User: What is the target, and where does the binder sit?

Model: It is a transglutaminase-like protease from Methanocaldococcus bathoardescens, possibly just one domain. The site is mostly helical, with many nonpolar side chains and some charged ones.

User: Here is the target: MIYWLFVRNEKSLKNKFKKILDLIISTFKTSLTTNEILEYKWAICRDYAKLTASLLLNLYPKNKIYFLTFPRHVATGIEINGKIYILDQKMPILTPSAWLNKWNVNEANLLELKKENNKLHVEYVGKIRRDFSINFNQKWLKELLKEVINAINENRERVDYIIKKGLKFYDINDDIIKESLVRMIKYYLQKELVSKFCRIHDIKLNKKGEDIVINIKLKGD

And the starting design, a two-helix minibinder of 86 residues: MSKKERKKLKKERKMLRKLLKEVNELGNMTFALLELMIEIKKNLPKDSKKYKKVKKIVSLLFELDEEISILFQNIKDRIEKIEDKL

Predicted starting complex, target first:
């Protein structure tokens, strides 16, 4: 039965992922311990957040580093020029309001990570709150892929695609978020297009009102 | 096709859809970790031991993502074949 072959393959790939996590932990010698209590099935998000925090504390010692928590979830954030950017297992990097909206959660605890006397301390410093309530979805990404495939098959020179009200989720006025979103789109398209990805020359993001316009230039035949 | 065969195919499709979701989640986590490691690599001295190790980790994550993508597509193809029969 082919189903059992797929299950065995998925388990093998999951084990490979865990081995890569162990390699990262040994490379950076992370010993960070979170005070968060997580159910066993959420262990990957806890391990990811601990790893991310340890790496950011070592690489950006002048920046404030946070855990952001709500029931059954934890992520890591970094403060850059007074703004908090959230790194939570999945791309792109998000603002707090977009991150909360993605999880359909109204608030999260903000916990600052501090090194004192060679020990790590976690200090509650407040909450972050969602300032809008609209459904987050990424269906636009699959629709974009369809349009790119159609354009390649028709030998078109470009694709223009609109993420309706996209600016609320992805604040591309912020270059950090904009660059992260472009990388996410590129990686998704590279993965789905394979050899046809060579047809993609450039991907640009522009805003139009509350919308995001994605402009993709395609190489000629 | 018999009624029993149709019921068996629908059951297989349901199990495959669940597995596809799990594979997609693993892919999303792998991609996010790959992106983080790429950013870390950019901030490391190119002649450092850590740079060499992160470069290897990026390569391993890229290979893993390719394998996940193949599995994802194979499961999708099987689901589509079942749907064509139904």
């Amino acid at each position: 039965m082919i189903y059992w072959l797929f299950v065995r393959n998925e388990k093998s790939l999951k084990n490979k992922f865990k081995k890569i996590l162990d390699l990262i932990i040994s490379t950076f010698k992370t010993s960070l311990t979170t005070n968060e209590i997580l159910e066993y099935k959420w262990a990957i998000c806890r391990d990811y957040a601990k790893l991310t925090a340890s790496l950011l504390l070592n690489l950006y010692p002048k920046n404030k580093i946070y855990f952001l928590t709500f029931p059954r979830h934890v992520a890591t954030g970094i403060e850059i020029n007074g703004k908090i950017y959230i790194l939570d297992q999945k791309m792109p990097i998000l603002t707090p309001s977009a991150w909360l909206n993605k999880w359909n959660v109204n608030e999260a605890n903000l916990l600052e990570l501090k090194k004192e006397n060679n020990k790590l301390h976690v200090e509650y410093v407040g909450k972050i709150r969602r300032d809008f309530s609209i459904n987050f979805n990424q269906k636009w990404l699959k629709e974009l892929l369809k349009e790119v495939i159609n354009a390649i098959n028709e030998n078109r020179e470009r694709v223009d695609y609109i993420i309706k009200k996209g600016l609320k989720f992805y604040d591309i006025n912020d270059d950090i978020i904009k660059e992260s979103l472009v990388r996410m789109i590129k990686y998704y398209l590279q993965k789905e297009l394979v050899s046809k990805f060579c047809r993609i020359h450039d991907i640009k993001l522009n805003k139009k009102g509350e919308d995001i316009v994605i402009n993709i230039k395609l190489k000629g035949d | 096709m018999s009624k029993k065969e149709r019921k068996k195919l629908k059951k297989e499709r349901k199990m495959l859809r669940k597995l596809l979701k799990e594979v997609n989640e693993l892919g999303n986590m792998t991609f996010a970790l790959l992106e983080l490691m790429i950013e870390i690599k950019k901030n490391l001295p190119k002649d450092s031991k850590k740079y060499k190790k992160v470069k290897k980790i990026v390569s391993l994550l890229f290979e893993l993502d390719e394998e996940i993508s193949i599995l994802f597509q194979n499961i999708k193809d099987r689901i589509e074949k079942i749907e064509d029969k139904l």

Model: All structures and binding outcomes here are computational predictions, and none has been measured. Each design is compared with the reference, the best so far. Swaps are in the binder, and the residues they touch are the target's.

User: What do Ile40→Met, Leu64→Ile and Asp65→Gln do?

Model: Ile40 touches the target's Phe28, Leu55 and Leu59; Leu64 touches Leu13, Lys16, Phe17 and Ile20; Asp65 hydrogen-bonds to Tyr187. The design scores level with the reference. Both nonpolar replacements keep their partners, and binder Asn28 gains the Tyr187 bond that Gln65 lacks, perhaps compensating.

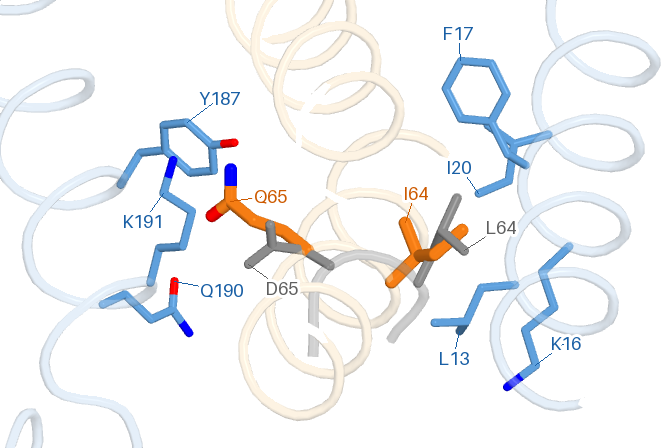
Leu64→Ile and Asp65→Gln near target Phe17 and Tyr187, with old side chains gray, new ones orange and target residues blue. Only one of the repeated predictions is pictured each time, with dashes for its possible hydrogen bonds; the text follows the consensus of the predictions, so the two can differ.

User: And Phe31→Met with Ser69→Ala?

Model: Phe31 lies against Met91, Met184 and Tyr187, and Ser69 against Lys191. The score hardly moves. Met31 loses only Met184 and Ala69 keeps Lys191, so neither ring nor hydroxyl seems essential.

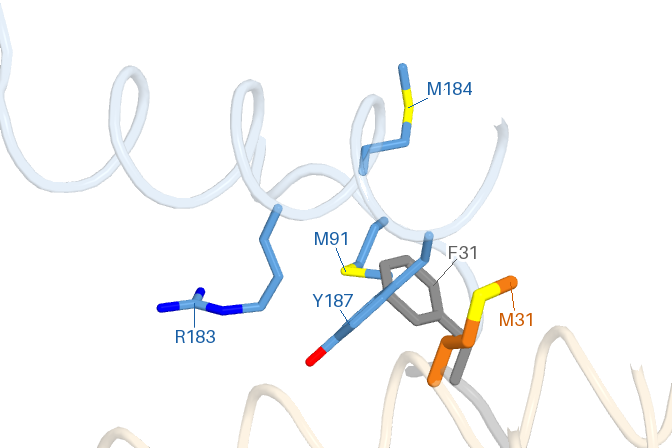
Phe31→Met beside target Met91, Met184 and Tyr187.

User: How about Leu34→Ile and Ser69→Thr?

Model: Leu34 has no lasting contact, while Ser69 meets Lys191. This one ties with the reference. Both conservative replacements keep those roles.

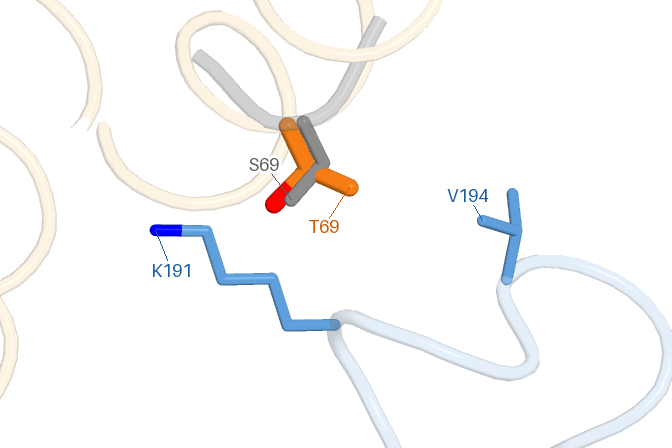
Ser69→Thr near target Lys191 and Val194.

User: What about Leu33→His and Met37→Arg?

Model: Both originals touch Ile24, and Leu33 also touches Phe17. The design scores far below the reference, and no reliable binding arrangement is predicted. Burying polar or charged groups against this greasy surface is probably costly, though either swap could be responsible.

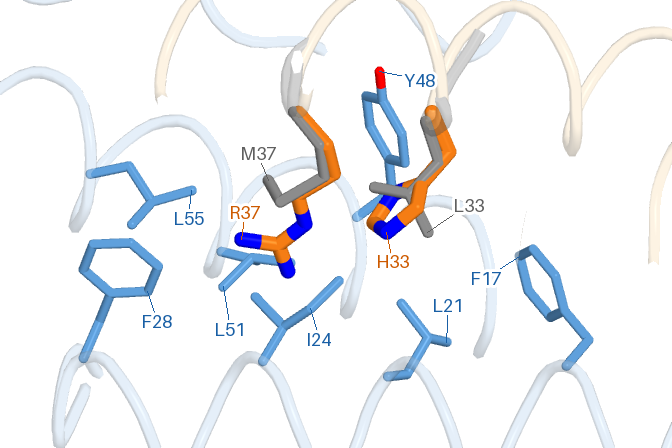
Leu33→His and Met37→Arg, overlaid on the reference pose, near target Phe17 and Ile24.

User: Phe31→Met, Glu35→Met and Asp65→Ala?

Model: Phe31 and Asp65 share Tyr187; Glu35 touches Met91 and forms a salt bridge with Arg183. The result is about even. Met31 keeps only Tyr187, which Ala65 just grazes. Met35 still lies along Met91 and Arg183, so packing may substitute for the charge pair.

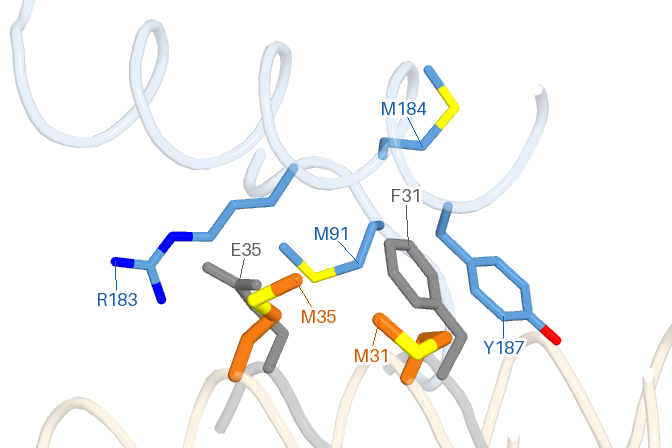
Glu35→Met and Phe31→Met near target Met91, Arg183 and Tyr187.

User: Leu34→Ile, Phe62→Tyr and Ile68→Val?

Model: Only Ile68 has a steady partner, Leu13. The score is essentially unchanged. Valine still reaches Leu13, so the extra carbon appears dispensable.

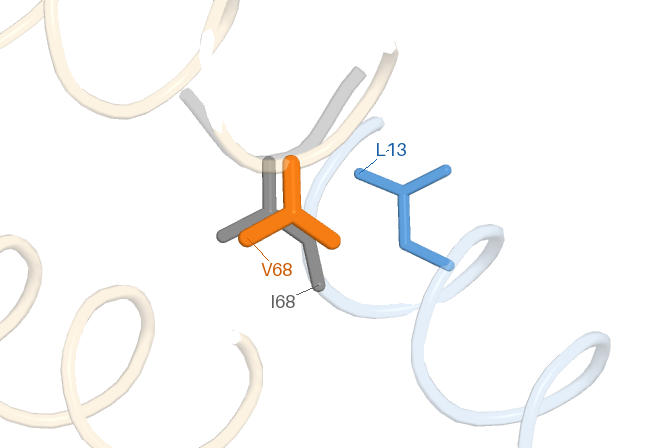
Ile68→Val beside target Leu13.

User: What happens with Phe31→Trp, Ser69→Trp and Ile75→Arg?

Model: Phe31 sits in the Met91, Met184 and Tyr187 patch, Ser69 on Lys191, and Ile75 on Phe6. Together the swaps score below the reference. Trp31 keeps only Tyr187, while Trp69 and Arg75 add hydrogen bonds to the target backbone. Binder Leu16 and Leu19 lose contacts, suggesting the added bulk shifts the fit.

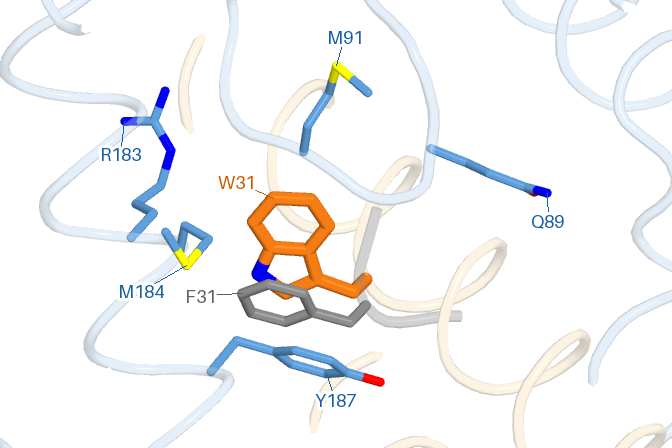
Phe31→Trp near target Met91, Met184 and Tyr187.

User: And Phe31→Leu with Lys50→Tyr?

Model: Phe31 occupies that same patch, and Lys50 rests on Phe28. The design matches the reference. Leu31 retains just Tyr187 and Tyr50 adds Thr27, so gains and losses may cancel.

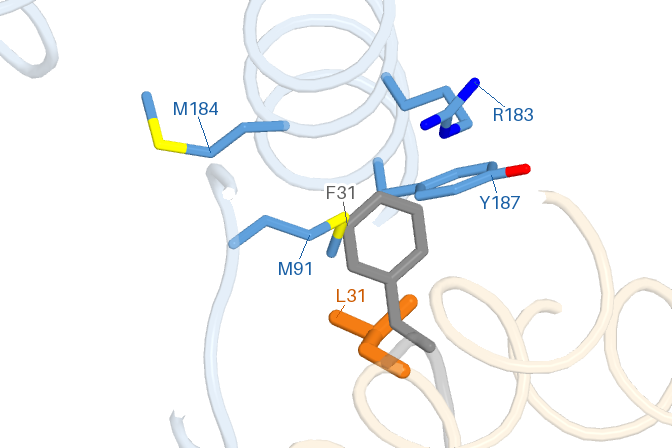
Phe31→Leu near target Met91 and Tyr187.

User: Glu25→Asp, Leu36→Val and Ser69→Ala?

Model: Glu25 has no steady partner, Leu36 touches Thr52, and Ser69 touches Lys191. Little changes in the score. Val36 only skims Thr52 and its neighbours, so modest shortening seems tolerable.

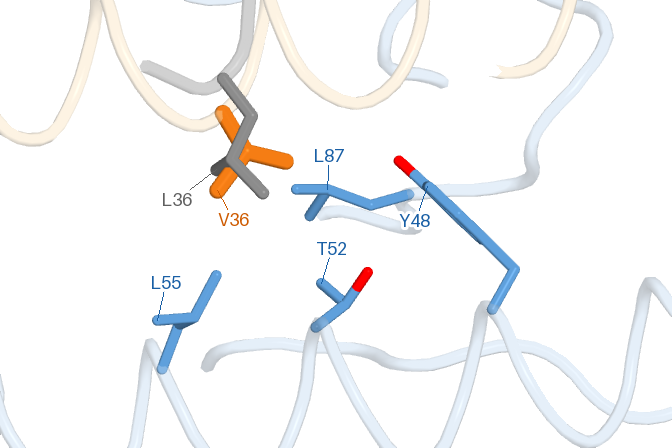
Leu36→Val among target Tyr48, Thr52, Leu55 and Leu87.

User: What of Leu36→Ala and Leu64→Met?

Model: Leu36 meets Thr52, and Leu64 spans Leu13, Lys16, Phe17 and Ile20. This pair scores below the reference. Met64 keeps all its partners, whereas Ala36 merely brushes Leu87. A gap at 36 is the likelier cause, though it is not isolated.

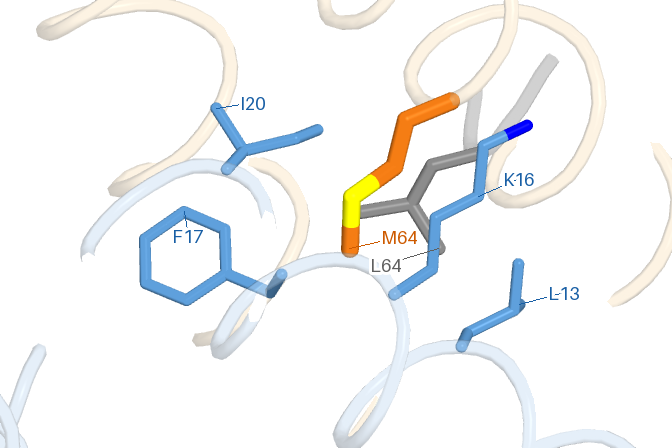
Leu64→Met against target Leu13, Lys16, Phe17 and Ile20.

User: Leu33→Phe and Phe62→Tyr?

Model: Leu33 touches Phe17 and Ile24; Phe62 has no regular contact. The design comes out level. Phe33 trades Ile24 for Leu21, Tyr48 and Leu51, suggesting room for a nonpolar ring without any clear benefit.

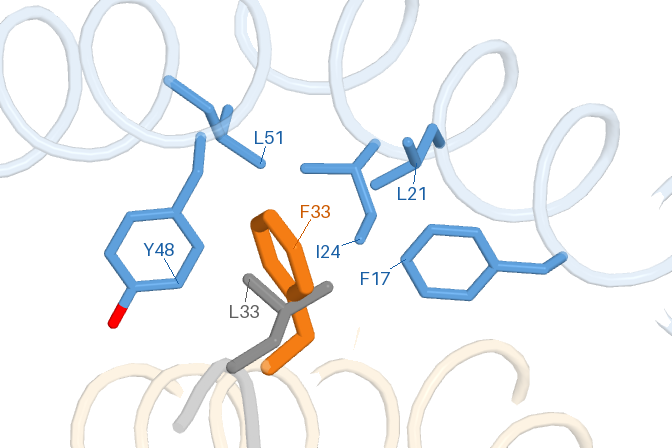
Leu33→Phe among target Phe17, Leu21, Tyr48 and Leu51.

User: How do Phe31→Met and Glu39→Met fare?

Model: Phe31 contacts Met91, Met184 and Tyr187, while Glu39 pairs with Arg183. The design scores above the reference and replaces it. Met31 keeps Met91 and Tyr187; Met39 lightly touches Leu56, Tyr60 and Leu87. Phe31→Met brought no gain in earlier combinations, which hints that these nonpolar neighbours suit an uncharged residue at 39.

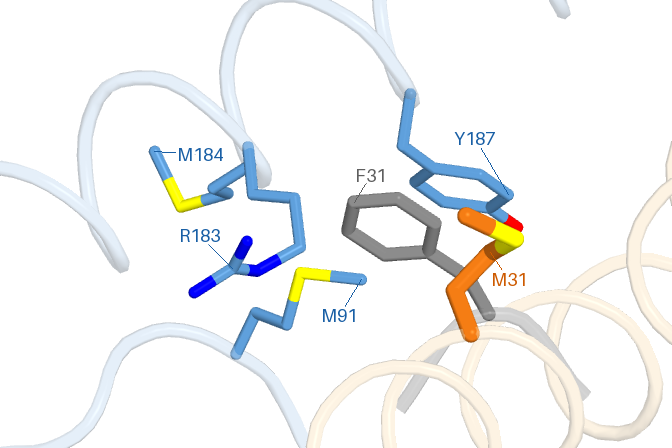
Phe31→Met near target Met91, Arg183 and Tyr187.

User: Met15→Ile, Glu35→Ala and Asn74→Thr?

Model: Met15 touches Tyr3 and Asn74 touches Phe6. Glu35 now lies against Met91 and Ile93, hydrogen-bonds to Ser180 and pairs with Arg183. The score falls below the reference. Ile15 and Thr74 keep their partners, but Ala35 only grazes Ile93. Since methionine was tolerated at 35, lost reach may matter more than lost charge.

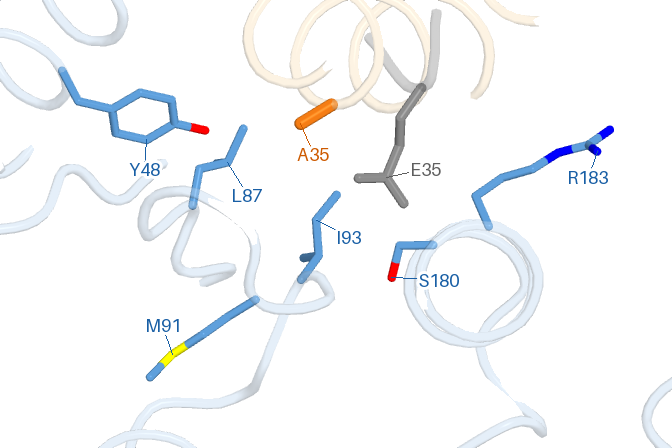
Glu35→Ala near target Met91, Ile93, Ser180 and Arg183.

User: And Met15→Leu, Ala32→Asn and Met39→Tyr?

Model: Met15 meets Tyr3, Ala32 nestles against Tyr48 and Gln89, and Met39 skims Leu56, Tyr60 and Leu87. These score below the reference. Leu15 keeps Tyr3, Asn32 trades a backbone hydrogen bond with Tyr48 for a bond to Lys90's backbone, and Tyr39 turns to Ile93 and Ile176. Crowding at 32 or 39 is plausible.

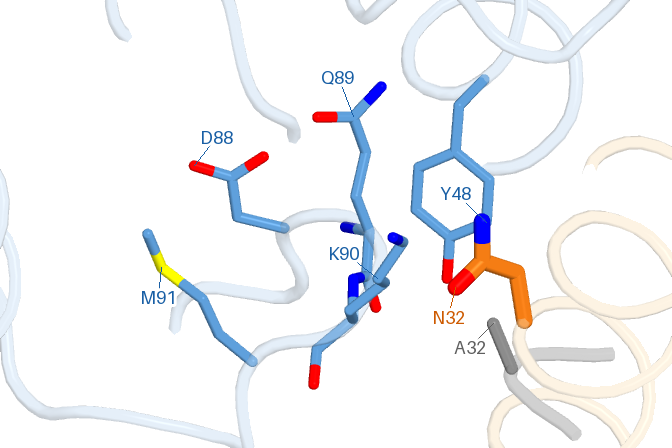
Ala32→Asn near target Tyr48, Gln89 and Lys90.

User: What about Glu25→Asp, Met29→Leu and Gln73→Asn?

Model: Glu25 lacks a steady partner, Met29 touches Phe17 and Ile44, and Gln73 touches Val194. Scoring above the reference, this design takes its place. Asp25 and Asn73 keep their roles, while Leu29 fits among Phe17, Tyr48 and Gln89. Its branched shape may suit that spot, but the credit cannot be separated.

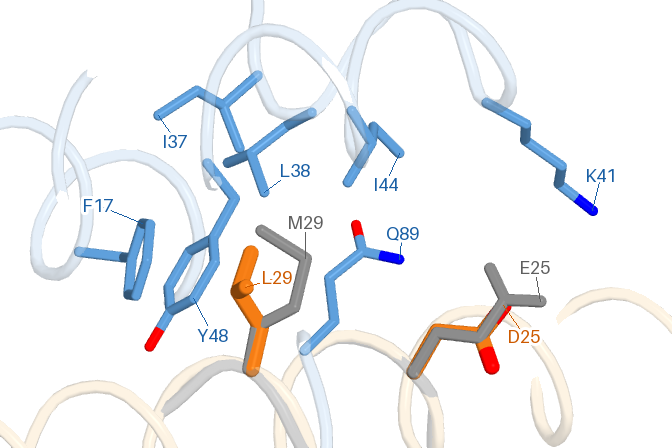
Met29→Leu and Glu25→Asp near target Phe17, Lys41, Tyr48 and Gln89.

User: Leu29→Phe, Glu67→Asp and Asn73→Trp?

Model: Leu29 occupies that spot, Glu67 touches Leu13 and pairs with Lys16, and Asn73 meets Val194. The combination lands below the reference. Asp67 keeps the salt bridge and Trp73 keeps Val194, while Phe29 exchanges Gln89 for Leu38 and Asp47. Binder residues 32, 35 and 39 each lose a contact, so the ring may nudge their helix.

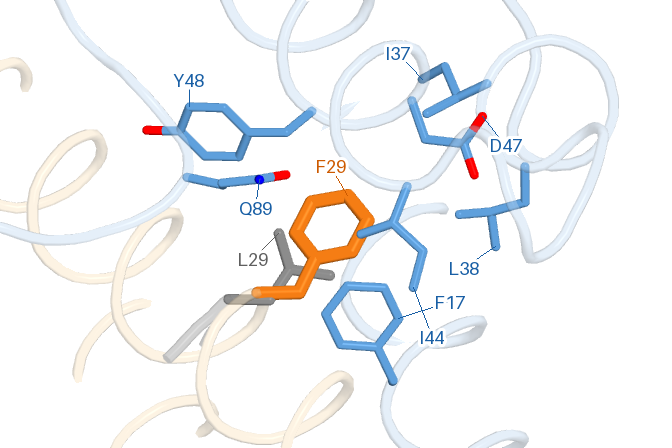
Leu29→Phe near target Phe17, Leu38, Asp47 and Tyr48.

User: And Asn43→Ala, Leu60→Glu and Phe72→Tyr?

Model: Asn43 touches the target's Tyr60, binder Leu60 touches Ile20, and Phe72 touches Lys191. This design scores above the reference and succeeds it. Ala43 contacts both Leu59 and Tyr60, Glu60 only skims Ile20 and Leu23, and Tyr72 keeps Lys191. Small, helix-friendly alanine may fit better, though the contacts do not settle the cause.

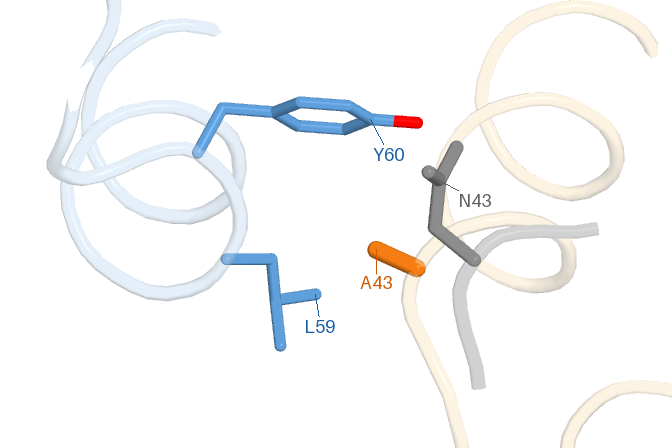
Asn43→Ala beside target Leu59 and Tyr60.

User: Which design is best overall?

Model: That one, which scores far above the start with a confidently predicted interface. It carries Glu25→Asp, Met29→Leu, Phe31→Met, Glu39→Met, Asn43→Ala, Leu60→Glu, Phe72→Tyr and Gln73→Asn.

Its sequence is: MSKKERKKLKKERKMLRKLLKEVNDLGNLTMALLELMIMIKKALPKDSKKYKKVKKIVSELFELDEEISILYNNIKDRIEKIEDKL

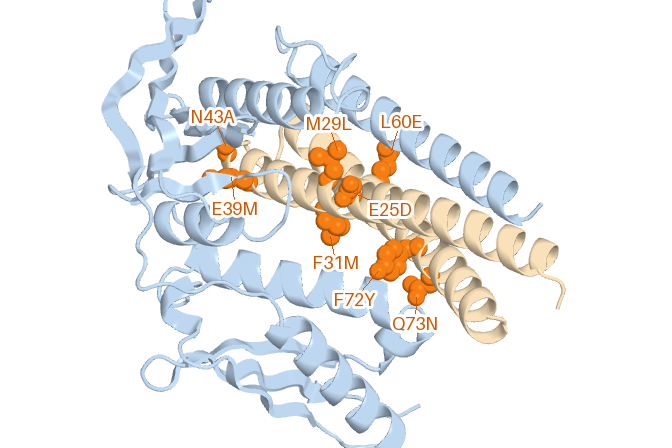
The final complex, with the target pale blue, the binder pale orange and changed side chains as orange spheres.

User: So what does this target want from a binder?

Model: The predictions favor a long nonpolar face. Binder Leu16, Leu19, Leu71 and Ile75 cover the target's Phe6; Leu26, Leu29, Leu33 and Leu64 surround Phe17; Met37 meets Ile24; and Ile40 meets Phe28, Leu55 and Leu59. Many of these were never varied, so their roles rest on modelled contacts.

They also favor medium nonpolar side chains at binder positions 29, 31, 36 and 39, small ones at 32 and 43, and one at 35 long enough to reach the target's Met91 and Arg183. Above all, avoid making 33 and 37 polar together. Be wary of alanine at 35 or 36, asparagine at 32, phenylalanine at 29, tryptophan at 31 and tyrosine at 39, remembering that each was tested only alongside other swaps.